# Designing a minibinder for tubulin-specific chaperone A

The target is tubulin-specific chaperone A from *Ditylum brightwellii*.

Target sequence: MLGILANYLSLISRTLFSRRLAKEAGYYEKEVKENEGKLAKMKADGRDPYDIKKFEEVLGESYMMVPDSKARLKKALEDLSLFLKNNSNVLDPESESMSEAKSIVATHSENDKETNDVDETKLDDLEEGEDF

Starting binder: DDDDDDDDEDEKEFRKIFKELYEEMNEIYKDDGSEFGKEAMEKLEEFAKEMDSMNFEEQMEKFMKLLEKINDLDESQ

Computed backbone of the complex, before any changes:
């Protein structure tokens, strides 16, 4: 009885957490792009090399925030996906919470496809295994 | 100066979810009368007292662990 309620609220909480981390990852990506533009402008304007060097340090800090935020998001989405897989029998598939969780996971499935496209050479080995 | 509402919207949503959980658990616990229900409600009340001392990410992580503990207690019954 309480286990079903706990699973439902865990779904909601994991979805909300993932949504928050997605917002943060997007924010840091935007910050990096803005800082790259500023650095390029400073170089094109012929600014003092000392000022350019100091701004490169700022950009370096922004670069660190992006992979960290994406790693936290990736982990949260993997945990959510695993939770959905392991608990699909006890969750209402038609609930709004389930729909939102699937939407967030689907958004990052598109990103996974872009990453997986680089493995064309590994697919060749799969055809040797078996054909009915 | 007026920029208060964007960093609290996720926290507001979570507080509404927690309030609904607390009310539903209280109704279930009240009817059930079990020691499991009493312990679960005590853990929820303790979390509620600590919420203001945590940032949103800490609240979410601790809440998810709390739900796992409640689920484990139910299975051991």
């Amino acid at each position: 009885m309480l286990g079903i309620l706990a699973n439902y609220l865990s779904l909601i909480s994991r979805t909300l957490f993932s949504r928050r981390l997605a917002k943060e990852a997007g924010y840091y990506e935007k910050e990096v792009k803005e800082n790259e533009g500023k650095l390029a402008k400073m170089k094109a304007d012929g600014r003092d090399p000392y000022d350019i060097k100091k701004f490169e340090e700022v950009l370096g800090e922004s670069y660190m925030m992006v992979p960290d935020s994406k790693a936290r998001l990736k982990k949260a989405l993997e945990d959510l996906s695993l939770f959905l897989k392991n608990n699909s029998n006890v969750l209402d598939p038609e609930s709004e919470s389930m729909s939102e969780a699937k939407s967030i996971v689907a958004t990052h499935s598109e990103n996974d496809k872009e990453t997986n496209d680089v493995d064309e050479t590994k697919l060749d080995d799969l055809e040797e295994g078996e054909d009915f | 100066d007026d920029d208060d509402d964007d960093d609290d919207e996720d926290e507001k949503e979570f507080r509404k979810i927690f309030k609904e959980l607390y009310e539903e658990m209280n109704e279930i616990y009240k009817d059930d009368g079990s020691e499991f229900g009493k312990e679960a409600m005590e853990k929820l009340e303790e979390f509620a007292k600590e919420m203001d001392s945590m940032n949103f990410e800490e609240q979410m992580e601790k809440f998810m662990k709390l739900l796992e503990k409640i689920n484990d207690l139910d299975e051991s019954q």

Every structure and binding outcome here is a computer prediction, not a measurement.

## Around the target's Leu16 and Phe17

Problem: Met64, in the binder's helix 3, lies against the target's Ser13, Arg14 and Phe17. What does the mutation M64I do?

Solution: The variant is predicted to bind better and becomes the incumbent. Ile64 keeps the same partners, while binder Met25 loses touch with target Leu5. A stiffer, branched side chain may fill the site at less cost in flexibility.

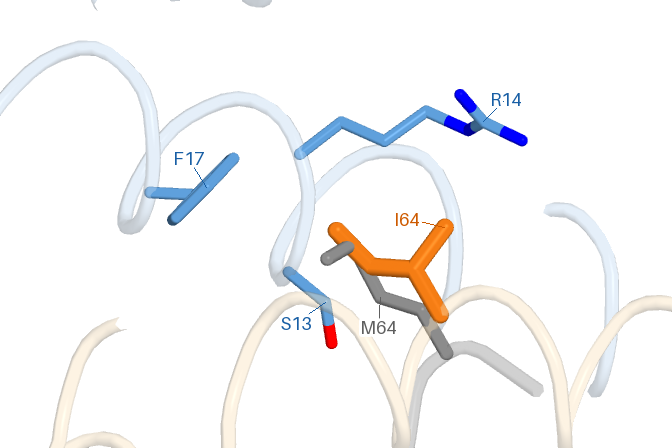
M64I beside target Ser13, Arg14 and Phe17, with the old side chain gray, the new one orange and target residues blue. Here and below, any dashes link polar atoms that lie close in one sampled model; the discussion ignores those that don't recur across predictions.

Problem: In binder helix 1, Glu11 grazes target Arg20 and Phe14 grazes target Leu16. How does E11D/F14N fare?

Solution: The calculation strongly disfavors it and yields no reliable complex. Aspartate and asparagine form helices less readily than the residues they replace, which may matter, but neither mutation can be blamed individually.

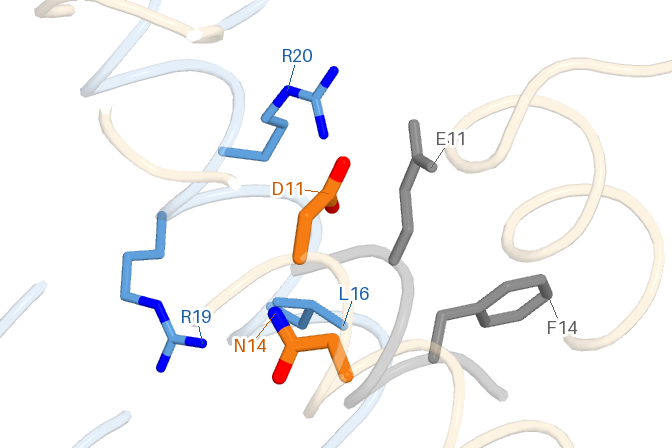
E11D/F14N laid onto the earlier design's pose, near target Leu16, Arg19 and Arg20.

Problem: Binder Glu13 rests against target Leu16 and forms a salt bridge with target Arg19. What follows from E13P?

Solution: Predicted binding is far worse, and the binder's placement becomes uncertain. Proline removes the charge and lacks a backbone NH, so it probably distorts helix 1 too.

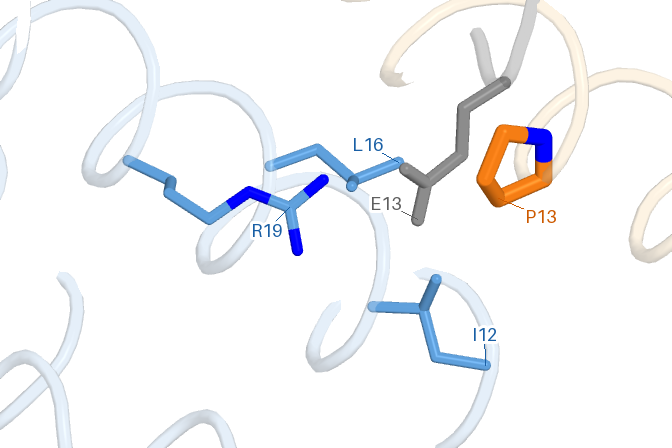
E13P with target Ile12, Leu16 and Arg19.

Problem: Binder Glu24 touches target Leu5. Binder Glu57 pairs with target Arg72 but lies near the like-charged target Glu24. What about E24D/E57A?

Solution: This pair is heavily disfavored, with no dependable docking. Losing the Arg72 bridge may outweigh any relief from repulsion, although the shorter Asp24 could also contribute.

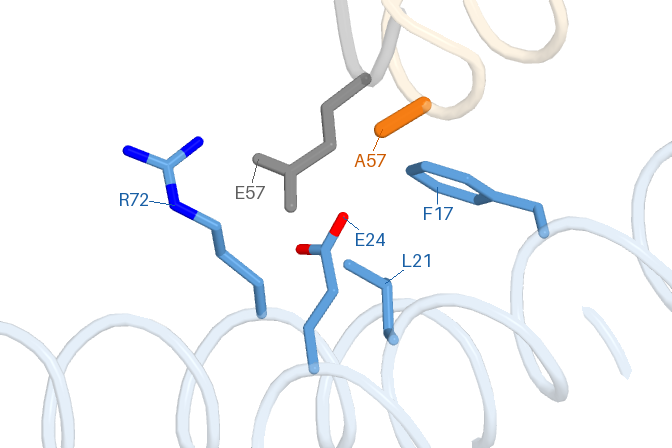
E57A with target Phe17, Leu21, Glu24 and Arg72.

## From the target's Leu2 to Arg19

Problem: E24I alone replaces the binder glutamate touching target Leu5 with a hydrophobic residue. Does the prediction change?

Solution: It stays about level, so the incumbent remains. Ile24 still meets Leu5, and binder Tyr29 and Ile70 gain contact with target Leu2. The charge at this position appears dispensable.

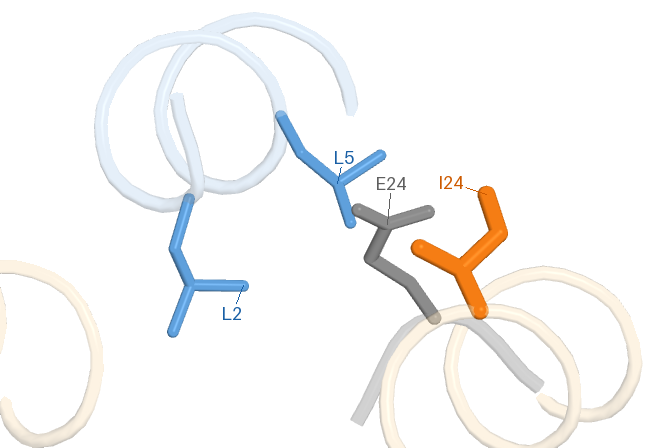
E24I with target Leu2 and Leu5.

Problem: The ring of binder Phe63 sits against target Ser13. What is the effect of adding a hydroxyl through F63Y?

Solution: The variant is predicted to bind worse and has no well-defined position on the target. The hydroxyl may be crowded, or buried without a hydrogen-bonding partner.

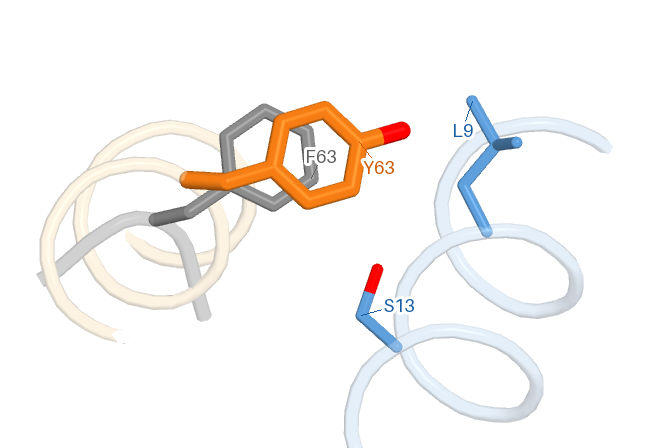
F63Y with target Leu9 and Ser13.

Problem: Binder Met60 nestles among the target's Ser13, Leu16 and Phe17. How does M60R compare?

Solution: It is strongly disfavored, and no trustworthy arrangement emerges. Arginine would bring a charge into a largely nonpolar site on an already arginine-rich helix, which is probably costly.

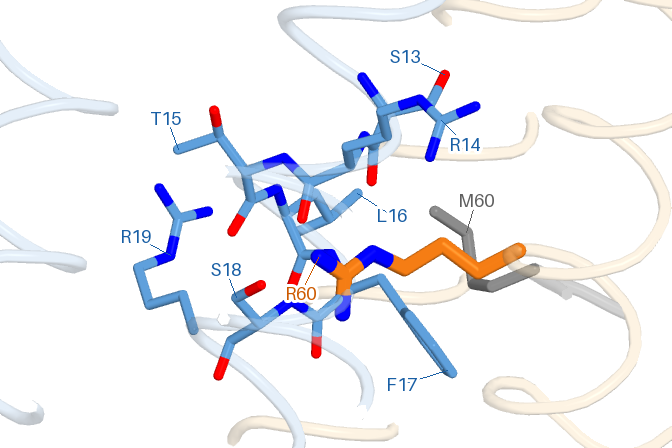
M60R laid onto the earlier design's pose, beside target residues Ser13 through Arg19.

Problem: Binder Glu13 still contacts target Leu16 and Arg19. What happens with E13L?

Solution: Leucine is predicted to bind worse, though the drop is smaller than with proline, and the docking is again uncertain. Since leucine suits helices, the two variants together suggest that the Arg19 salt bridge itself matters.

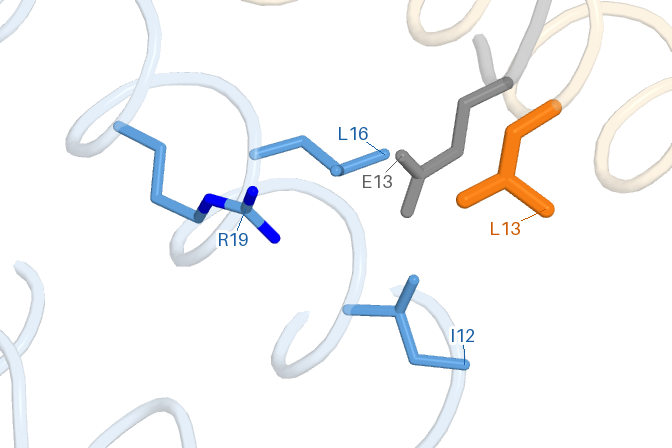
E13L with target Ile12, Leu16 and Arg19.

Problem: Near the end of helix 3, binder Asp74 touches target Leu2 and hydrogen-bonds to the backbone of target Gly3. What does D74L do?

Solution: Predicted binding falls sharply, leaving no credible complex. Aspartate may cap exposed backbone NH groups at the start of the target helix, which a leucine side chain cannot do.

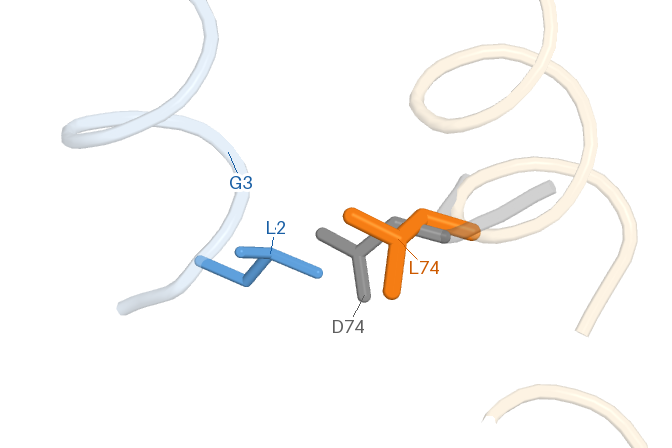
D74L laid onto the earlier design's pose, near target Leu2 and Gly3.

## The target's Arg20 and the nonpolar stripe

Problem: Binder Asp7 lies along target Arg20 and forms a salt bridge with it. How does D7L fare?

Solution: The calculation favors it, making it the new incumbent. Leu7 keeps contact with Arg20 without the bridge. Binder Tyr29 and Ile70 now meet target Leu2, and binder Glu57 meets target Phe17. Leucine may steady this acidic stretch of helix while covering the arginine's hydrocarbon stem.

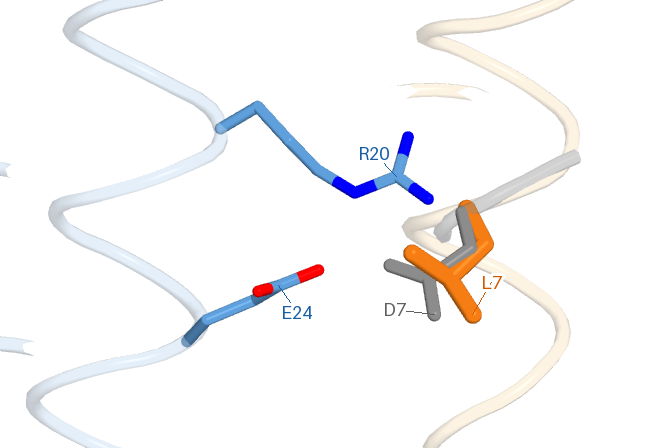
D7L with target Arg20 and Glu24.

Problem: Binder Ile17 touches the target's Leu9 and Ile12. What comes of swapping in its isomer, I17L?

Solution: Predicted binding is essentially unchanged, and Ile17 stays. Leu17 retains only the Ile12 contact, suggesting some latitude in shape here.

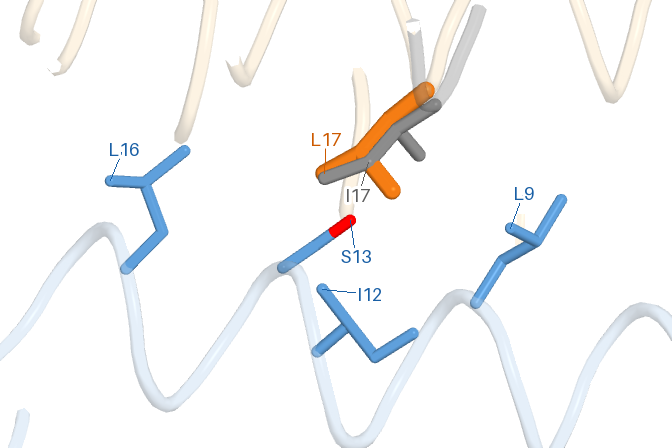
I17L with target Leu9, Ile12, Ser13 and Leu16.

Problem: Binder Glu57 touches the target's Phe17 and Leu21, pairs with its Arg72 and sits near its Glu24. What does the charge reversal E57K do?

Solution: The variant is predicted to bind far worse. Lys57 keeps Phe17 and bridges to target Glu24, but gives up Leu21 and Arg72. Binder Ile17 also loses target Leu9, and binder Glu24 loses target Leu5. Both this variant and the one containing E57A remove the acid that pairs with Arg72, so that pairing looks important.

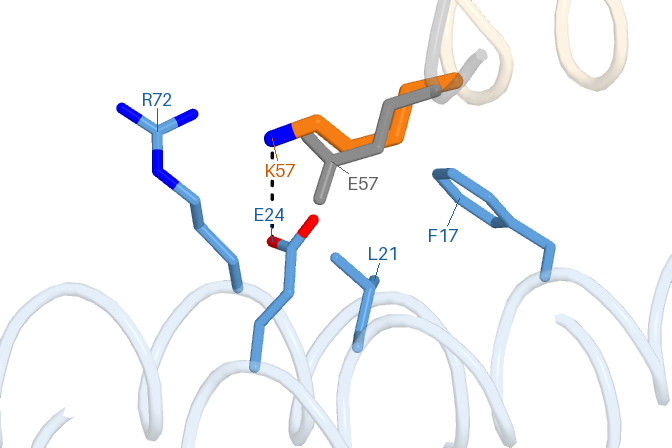
E57K with target Phe17, Leu21, Glu24 and Arg72.

Problem: Binder Glu24 meets target Leu5, while binder Leu67 lies against target Leu9 and Ser10. What is the result of E24Q/L67M?

Solution: The pair is disfavored. Gln24 only skims Leu5, while Met67 adds target Ala6. Binder Phe14 gains target Leu16, and binder Asn71 hydrogen-bonds to target Asn7. However, binder Asp10 and Met60 lose their hold on Leu16, and binder Ile17 loses Leu9. Looser central packing may be responsible, but the mutations cannot be separated.

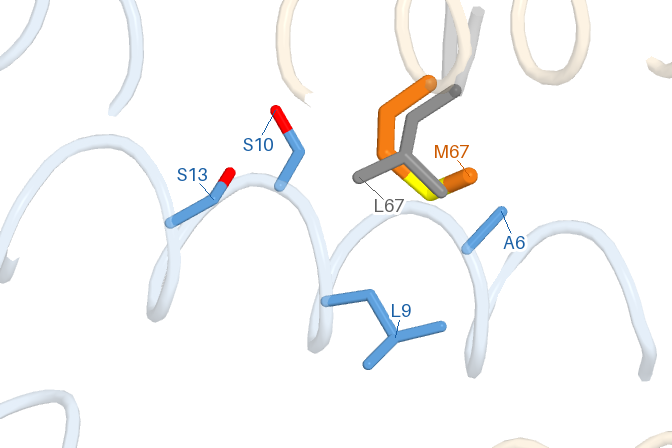
L67M with target Ala6, Leu9, Ser10 and Ser13.

Problem: Binder Phe56 leans on target Arg20. How does F56Y compare?

Solution: It is predicted to bind much worse, and its docking is unresolved. The hydroxyl might crowd its neighbors, but the contacts do not explain so large a change.

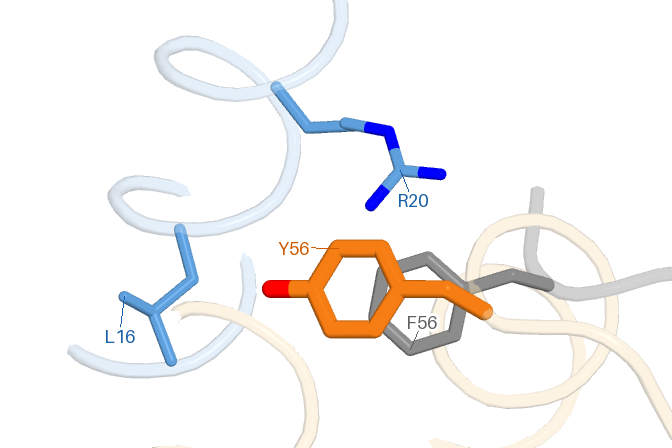
F56Y with target Leu16 and Arg20.

## The binder's N-terminus and the target's Leu2

Problem: Binder Asp3 has no lasting contact with the target, and binder Ile28 touches target Leu2. What does D3F/I28M do?

Solution: The variant is predicted to bind better and takes over as incumbent. Phe3 settles against the target's Lys23, Glu24 and Tyr27, Met28 keeps Leu2, and binder Asp6 now reaches Lys23. The ring plausibly extends the interface, though neither mutation is tested alone.

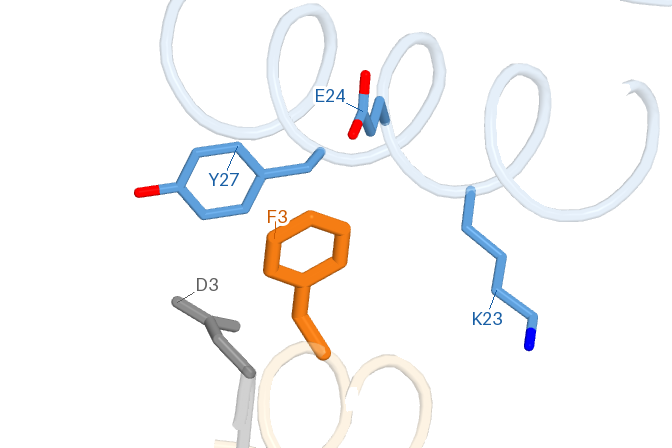
D3F with target Lys23, Glu24 and Tyr27.

Problem: With binder Asp6 resting against target Lys23, what follows from D6S?

Solution: Serine is favored by the calculation and is carried forward. Ser6 hydrogen-bonds to Lys23 through both side chain and backbone. The backbone of binder Leu7 bonds to target Arg20, binder Asp10 presses against that arginine, and binder Asp74 regains its bond to target Gly3. A small, neutral side chain may let this segment sit closer.

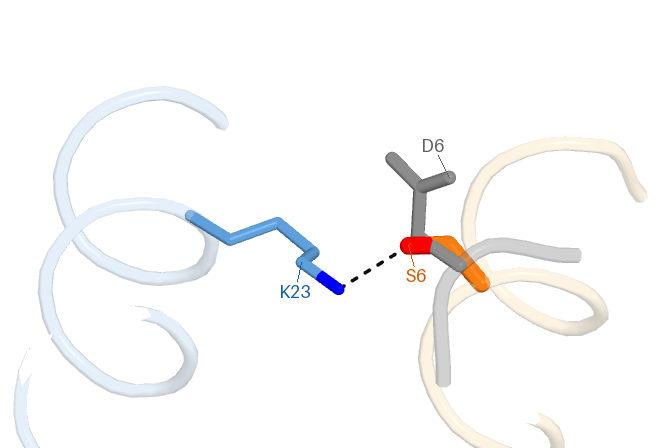
D6S with target Lys23.

## What this target wants

The best design carries D3F/D6S/D7L/I28M/M64I and is predicted to bind far better than the starting binder, with a confidently modelled interface.

Final binder: DDFDDSLDEDEKEFRKIFKELYEEMNEMYKDDGSEFGKEAMEKLEEFAKEMDSMNFEEQMEKFIKLLEKINDLDESQ

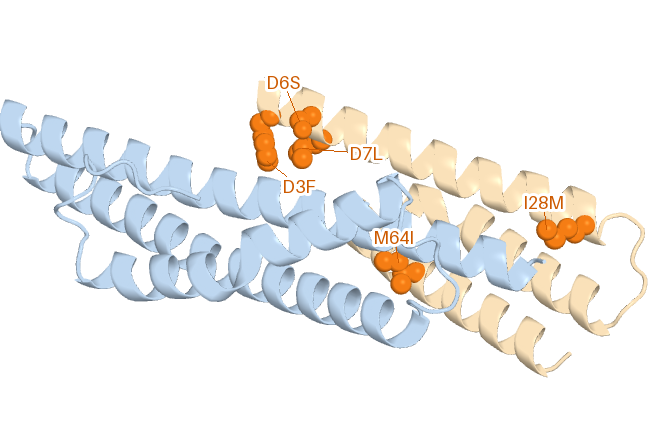
The final complex, with the target pale blue, the binder pale orange and side chains that differ from the start as orange spheres.

The predictions favor a nonpolar binder face along the target's Leu2, Leu9, Ile12, Ser13, Leu16 and Phe17. Binder Met60, Phe63, Ile64 and Leu67 form its center, alongside Ile17 and Leu21, while Met25, Met28, Tyr29, Phe36 and Ile70 surround target Leu2. Binder position 17 tolerates leucine, and position 24 tolerates isoleucine.

Around that face, the calculation favors keeping specific acids: binder Glu13 for target Arg19, Glu57 for target Arg72, and Asp74 for the backbone of target Gly3. Binder Asp10, Glu11 and Glu68 also form modelled salt bridges, though none is tested alone.

At the binder's N-terminus, the predictions prefer fewer acids: leucine at 7 against target Arg20, serine at 6 for target Lys23, and probably an aromatic ring at 3 near target Tyr27. They argue against positive charge at binder positions 57 and 60, tyrosine in place of Phe56 or Phe63, proline at 13, and leucine in place of Glu13 or Asp74.